# Mutating a minibinder against a phage virion morphogenesis protein

Target, a phage virion morphogenesis protein: MLDPNKLKADILEDMRVELSDEFDRNFERKGFFSDKWKPRAHDYPRGSLLMVTGAMRRSTQGEVSGNGVRFTSSEPYTSLHNEGGTGFKQVKAHTRRSKKGKIYTVRAHQRRFNMPQRQFIGDGPDTQRIIRTVIDDNLKQFNLSLTQLLRK

Starting binder and first template: MNREEFKSIMAQLYKPSEKIQRSAEKTRDPGFRELVKELLESIDRKMQEAERMFDRGDSLMKIAEKLLDILENLIAVAEMIKREFEREEEEQ

Folding the sequences together gives this model.
Amino acid sequence: MLDPNKLKADILEDMRVELSDEFDRNFERKGFFSDKWKPRAHDYPRGSLLMVTGAMRRSTQGEVSGNGVRFTSSEPYTSLHNEGGTGFKQVKAHTRRSKKGKIYTVRAHQRRFNMPQRQFIGDGPDTQRIIRTVIDDNLKQFNLSLTQLLRK
Amino acid sequence: MNREEFKSIMAQLYKPSEKIQRSAEKTRDPGFRELVKELLESIDRKMQEAERMFDRGDSLMKIAEKLLDILENLIAVAEMIKREFEREEEEQ
Repeated sequence: MLDPNKLKADILEDMRVELSDEFDRNFERKGFFSDKWKPRAHDYPRGSLLMVTGAMRRSTQGEVSGNGVRFTSSEPYTSLHNEGGTGFKQVKAHTRRSKKGKIYTVRAHQRRFNMPQRQFIGDGPDTQRIIRTVIDDNLKQFNLSLTQLLRK
Repeated sequence: MNREEFKSIMAQLYKPSEKIQRSAEKTRDPGFRELVKELLESIDRKMQEAERMFDRGDSLMKIAEKLLDILENLIAVAEMIKREFEREEEEQ
């Protein structure tokens, strides 16, 4: 039996599953499909970047929302990593030692930094191809099911 | 997505619309046939809107939302026709 709600839900779930898989594989590709990430900036520690990308990978989820799929992440700065740009980090108040050994306090402040782009999710030709393939496959199944439904 | 790919997707929507129309023509009630004709004309307008969305460069995601709406409506009409045939069989 054809069920309009089931067909729509199947298409959206297939989109969610296929996009989730392909966007996750972008971490293995180290790029957005064939668009490779730039080499590491000299200023980033290797261990720190690997920890951040691993956390982004594990925390990023796709979900069906309305007539589409939305990707979200609980990790701070995921959007800035994906898009690149300028970020700000809060530096807590702390103490430092001068060259003469005197202890002094540094107040809480913000520090500006530039984030190189590490895109792994988004729109693009490959994203569009995945969506088109899901639609084509489901339309073929729909047409087969329709023939059975309307046998007369 | 290029125009050839879009036309292929749209052909897969026009096919079920034609099948639905032919199936409705086999029902006995002229009032029911007129209702299905009106519903298919509404669906055709939605298909034309999808064509316009493609022509003006709308994103595939926006076009896909429209295609899902069209599919939902095609399924609803197909179920109406199936129920009408079942009603006719009960009368025999």

All structures and binding changes here are computed predictions, not measurements.

## Along binder helices 1 and 3

Q: Is the Ile20 to Thr variant a weaker or stronger partner for the target?

A: Apparently neither, in the prediction. Ile20, in helix 1, rests against target Leu146, whereas the smaller, more polar Thr only grazes target Leu146 and Leu150. Binder Leu74 picks up target Phe142, which may compensate. The template keeps Ile20.

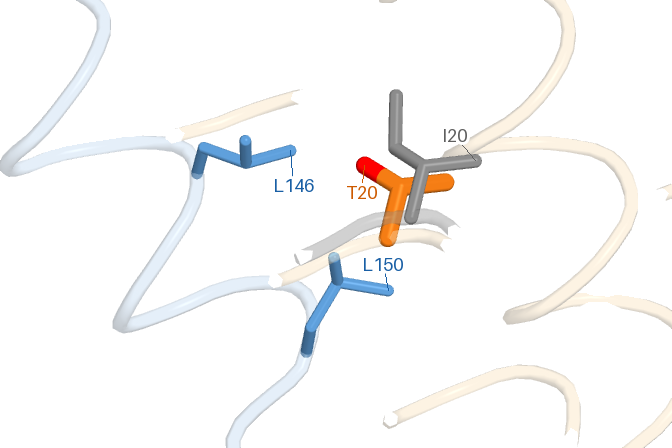
Ile20 to Thr near target Leu146 and Leu150, with the old side chain gray, the new one orange and target residues blue. These views use one predicted model apiece and draw its polar contacts as dashes; the text counts only contacts that most of the models share.

Q: Does the Ile9 to Asn variant gain or lose affinity compared with the template?

A: It is predicted to lose affinity. Ile9, in helix 1, lies against target Arg132. With Asn, the complex cannot be modelled reliably, so there are no new contacts to compare. A polar amide may be a poor substitute for a hydrophobic side chain here. Ile9 stays.

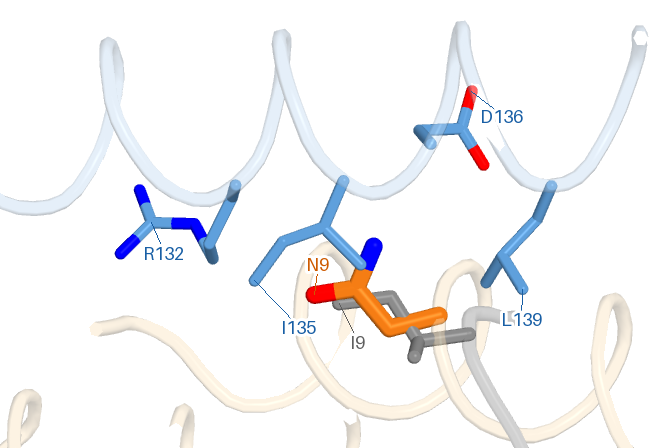
Ile9 to Asn with target Arg132, Ile135, Asp136 and Leu139.

Q: Would Glu65 to Asp hurt how this binder sticks to the target?

A: No, the predicted effect is negligible. Glu65, in helix 3, touches Asn67 in a target loop. The shorter Asp keeps that contact and adds a hydrogen bond to it, but an extra bond need not improve an interface. The template is unchanged.

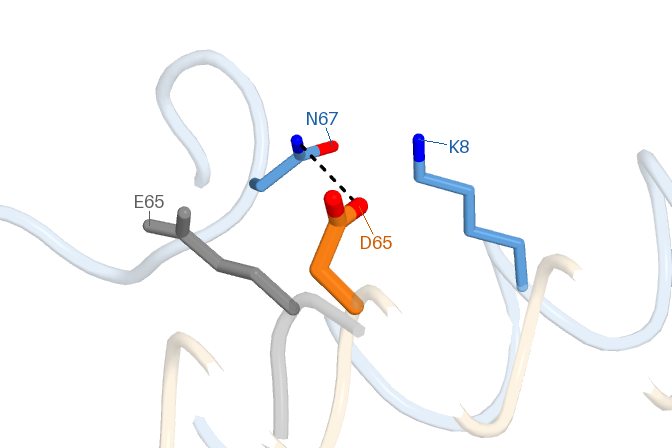
Glu65 to Asp beside target Lys8 and Asn67.

## Around the target's C-terminal helix

Q: Suppose someone swapped in Glu5 to Gln, Ile9 to Leu and Leu71 to Met together. Would that be an upgrade for binding?

A: Yes, a predicted upgrade. In helix 1, Gln5 still touches target Arg132 but lacks the salt bridge Glu made, while position 9 shifts from target Arg132 to Asp136. In helix 3, the flexible Met71 meets the same hydrophobic patch as Leu did: target Leu7, Leu139 and Phe142.

Binder Pro16, Leu74 and Ala78 also gain contact with target Leu146, Phe142 and Leu150, respectively, while binder Glu72 loses its salt bridge to target Lys8. Broader hydrophobic contact may outweigh the lost charge pairs, though no single mutation can be credited. This variant becomes the template.

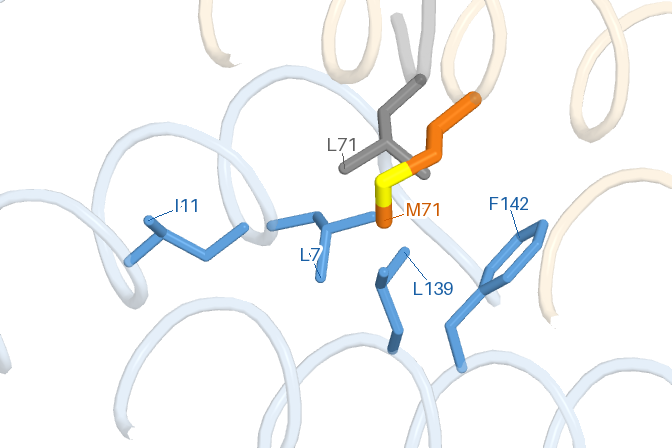
Leu71 to Met among target Leu7, Ile11, Leu139 and Phe142.

Q: Is the Gln5 to Phe variant a weaker or stronger partner?

A: Weaker, it appears from the model. Phe lies against target Arg132 as Gln did, but binder Met1 loses its contact with that arginine. The bulky ring may suit this charged spot less well than a flexible, polar Gln or Glu. Gln5 stays.

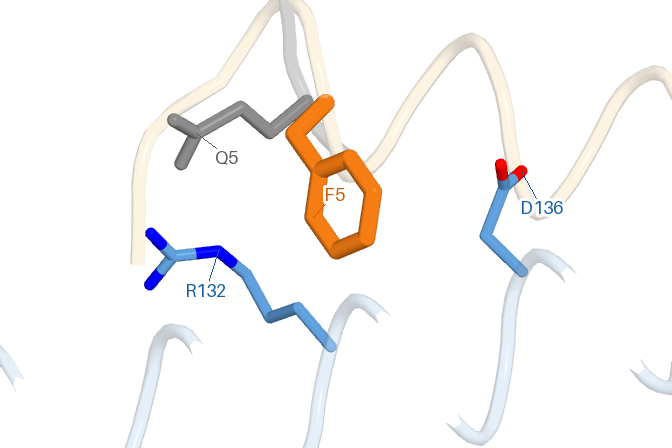
Gln5 to Phe near target Arg132 and Asp136.

Q: Does combining Pro16 to Arg, Ala78 to Met and Glu89 to Asp gain or lose affinity?

A: The predicted loss is large. In the template, Pro16 of helix 1 nestles against target Phe142, Asn143 and Leu146. Toward the binder's C-terminus, Ala78 touches target Leu150 and Glu89 forms a salt bridge with target Lys152. The variant has no dependable modelled arrangement. Larger side chains at 16 and 78 may crowd the interface, but the blame cannot be assigned. All three mutations are dropped.

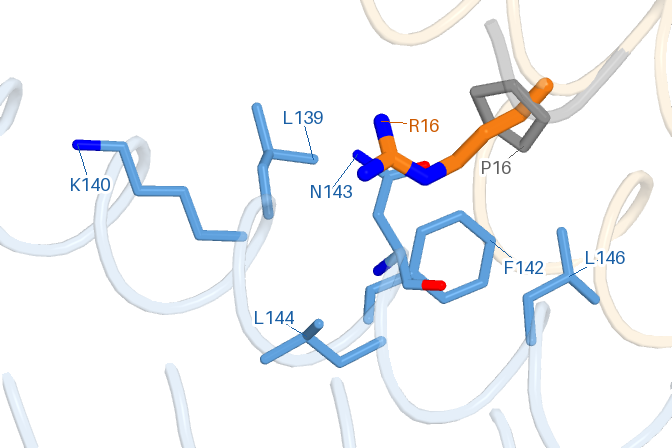
Pro16 to Arg, overlaid on the template's pose, with target residues including Phe142, Asn143 and Leu146.

Q: Would Gln12 to Lys hurt binding?

A: No, it is expected to help. Lys12, in helix 1, preserves Gln's contact with target Leu139 and the backbone hydrogen bond to target Asn143. It adds a salt bridge to target Asp136 and a contact with target Lys140, and binder Ala64 now meets target Ile135. Lysine probably fits because its hydrocarbon stem can cover the leucine while its charged tip reaches the aspartate. Lys12 joins the template.

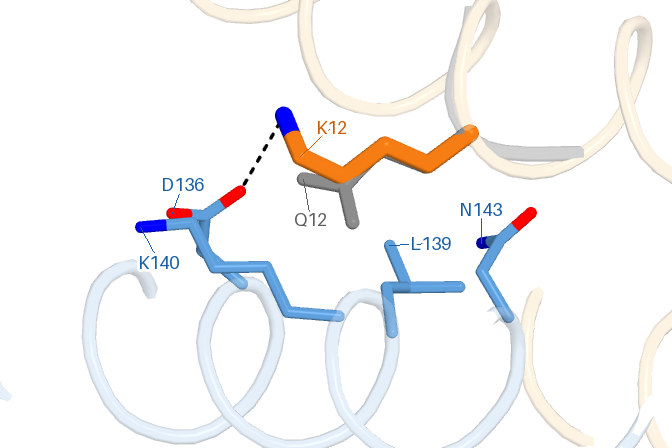
Gln12 to Lys with target Asp136, Leu139, Lys140 and Asn143.

## The target's two chain ends

Q: Suppose someone swapped in Ile75 to Leu. Would that be an upgrade?

A: Yes, the model rates it an upgrade. Ile75, in helix 3, touches target Leu2, Pro4 and Phe142. Leu trades Phe142 for target Asp3, lying along the N-terminal loop, and binder Glu79 loses touch with target Leu149. These contacts do not clearly explain the gain. Leu75 is carried forward.

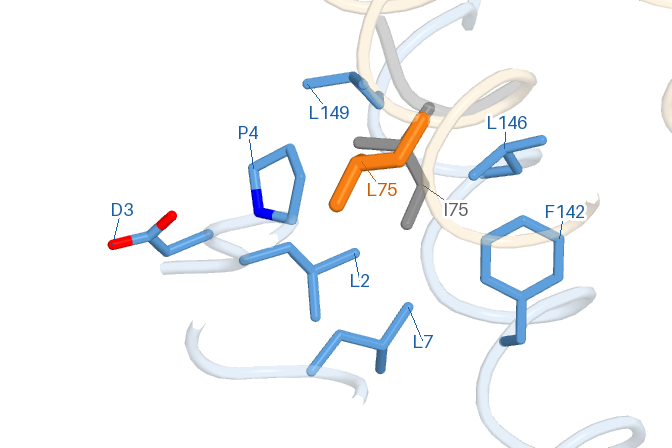
Ile75 to Leu with target residues including Leu2, Asp3, Pro4 and Phe142.

Q: Is the Phe85 to Tyr variant a weaker or stronger partner?

A: Apparently neither, as modelled. Both rings, late in helix 3, lean on the target's terminal Lys152, and Tyr's hydroxyl finds no new partner. Binder Lys26 loses its hydrogen bond to the backbone of Lys152 at no evident cost. Phe85 stays.

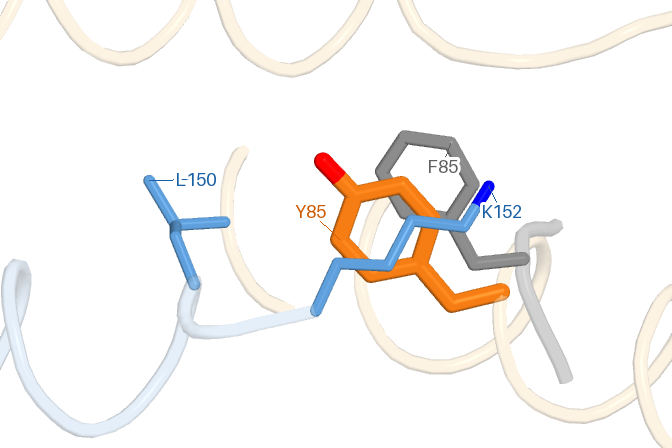
Phe85 to Tyr beside target Leu150 and Lys152.

## Helix 3 and the neighbouring face of helix 1

Q: Does pairing Leu60 to Met with Glu65 to Leu gain or lose affinity?

A: It gains predicted affinity. Early in helix 3, Met60 keeps Leu's contacts with target Gln128, Ile131 and Arg132. Where Glu65 touched only target Asn67, Leu65 also reaches target Leu12 and Gly68. Binder Met61 gains target Gly68, and binder Leu68 gains target Ile135. Replacing a charge with a hydrophobic group beside Leu12 plausibly helps, but neither mutation is tested alone. Both enter the template.

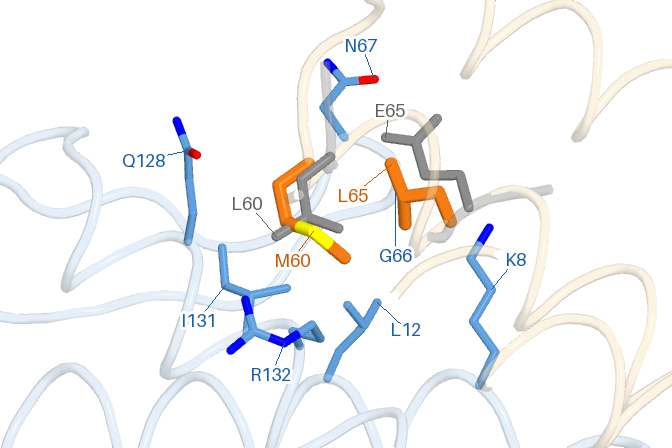
Glu65 to Leu and Leu60 to Met with target residues including Leu12, Asn67, Gln128, Ile131 and Arg132.

Q: Would Lys19 to Ile together with Lys82 to Arg hurt binding?

A: No, the model suggests no real effect. Lys19, in helix 1, only brushes target Thr147 and Leu150, while Ile settles against target Leu146. In helix 3, Arg82 touches target Leu149 just as Lys did. Binder Lys26 loses its hydrogen bond to target Lys152, so small gains and losses may cancel. Neither mutation is kept.

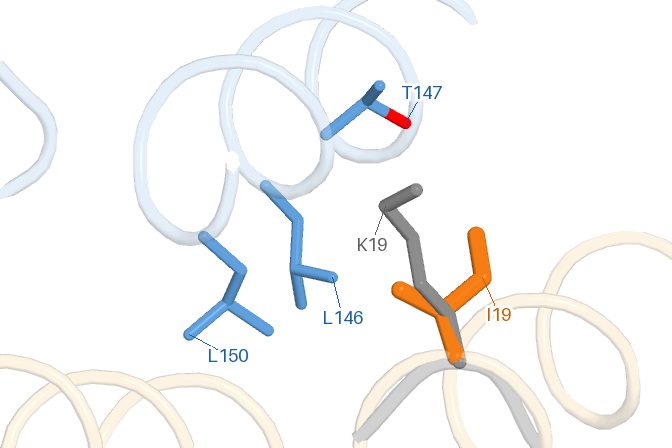
Lys19 to Ile near target Leu146, Thr147 and Leu150.

Q: Suppose someone swapped in Leu75 to Val and Glu89 to Gln. Would that be an upgrade?

A: No, more of a wash in the prediction. Val75 keeps target Leu2 and Pro4 and exchanges target Asp3 for Phe142. Neutral Gln89 gives up the salt bridge to target Lys152 and finds no stable partner, and binder Leu65 loses target Gly68. The salt bridge thus seems dispensable, at least alongside Val75. The template stands.

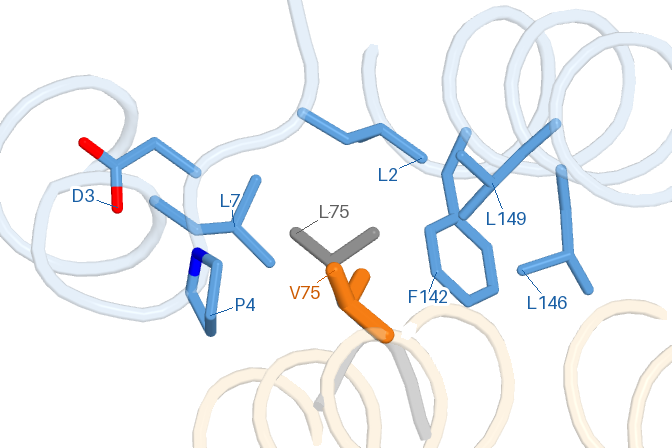
Leu75 to Val with target residues including Leu2, Asp3, Pro4 and Phe142.

Q: Is the Ser23 to Ala variant a weaker or stronger partner?

A: Neither, it appears from the model. Both small residues sit in helix 1 against target Leu150, suggesting that the hydroxyl matters little. The hydrogen bond from binder Lys26 to target Lys152 again disappears without a clear penalty. Ser23 stays.

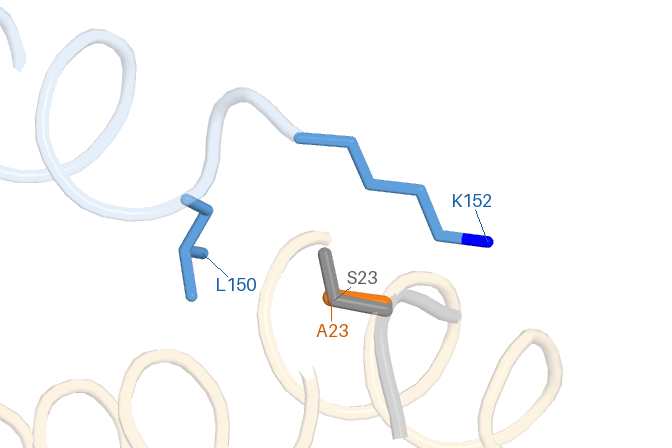
Ser23 to Ala beside target Leu150 and Lys152.

Q: Does Leu65 to Ile with Lys82 to Arg gain or lose affinity?

A: Neither; predicted affinity is conserved. Ile65 retains target Leu12 and Asn67 and trades target Gly68 for Lys8, while Arg82 keeps target Leu149. Binder Asp69 gains a salt bridge to target Lys8, and binder Leu75 reaches target Phe142. Either branched hydrophobic residue seems to serve at 65. The template is unchanged.

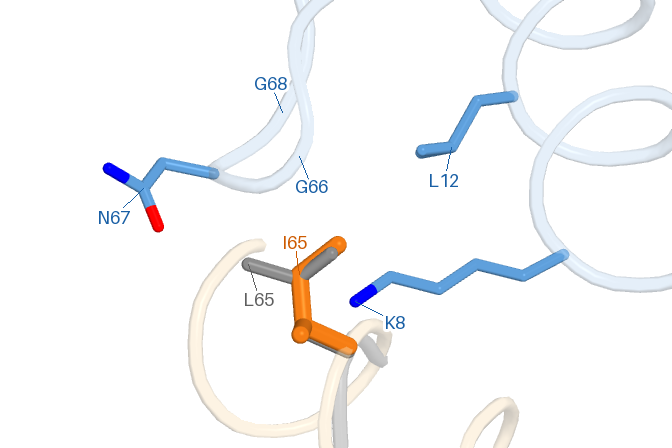
Leu65 to Ile with target Lys8, Leu12, Gly66, Asn67 and Gly68.

Q: Would Leu68 to Ile hurt binding?

A: No, little change is expected. Ile68, in helix 3, still meets target Lys8, Ile11 and Ile135 but misses target Leu12. Binder Glu72 loses its contact and hydrogen bond with target Lys8, and binder Leu65 loses target Gly68. The remaining hydrophobic contact is presumably enough. Leu68 stays.

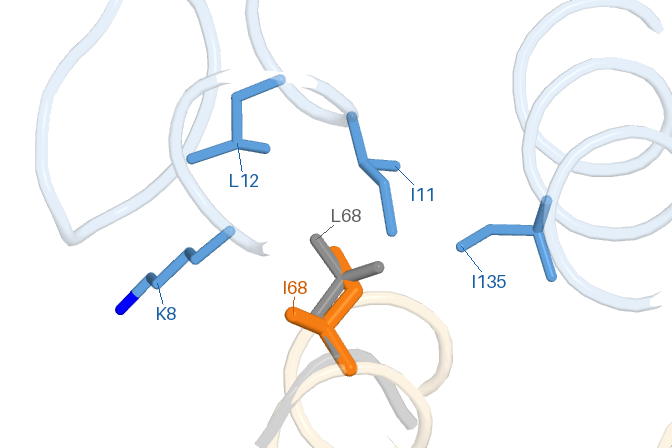
Leu68 to Ile among target Lys8, Ile11, Leu12 and Ile135.

## The interface as a whole

The best design carries Glu5 to Gln, Ile9 to Leu, Gln12 to Lys, Leu60 to Met, Glu65 to Leu, Leu71 to Met and Ile75 to Leu. Its interface is confidently modelled, and it is predicted to bind far better than the starting binder.

Final sequence: MNREQFKSLMAKLYKPSEKIQRSAEKTRDPGFRELVKELLESIDRKMQEAERMFDRGDSMMKIALKLLDIMENLLAVAEMIKREFEREEEEQ

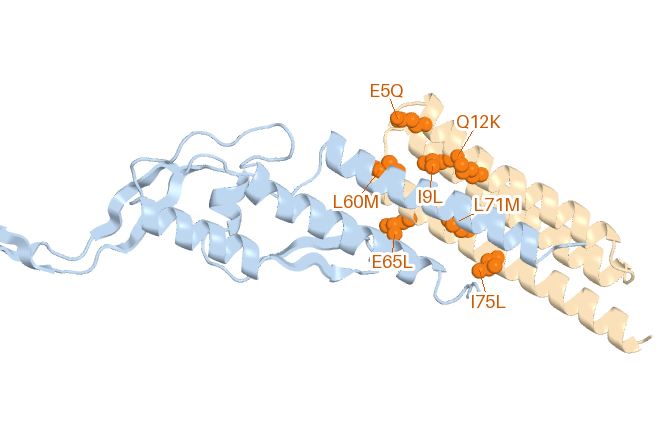
The final complex, with the target pale blue, the binder pale orange and the side chains that differ from the start as orange spheres.

The predictions favor a largely hydrophobic binder face. On helix 3, that means Met at 60 and 61 by target Ile131, Leu or Ile at 65 and 68 along the target's N-terminal helix, Met71 against target Leu7, Leu139 and Phe142, and Leu75 by the target's N-terminal loop. On helix 1, they favor a polar residue at 5 beside target Arg132, a hydrophobic one at 9, and Lys12 to pair with target Asp136.

Polar bonds to target Lys8 and Lys152 appear to matter less, and positions 20, 23, 82 and 85 tolerate the modest swaps tried. The predictions argue against Asn at 9, Phe at 5, and the combination of Arg16, Met78 and Asp89, so compact Pro16 and Ala78 remain the safer choices.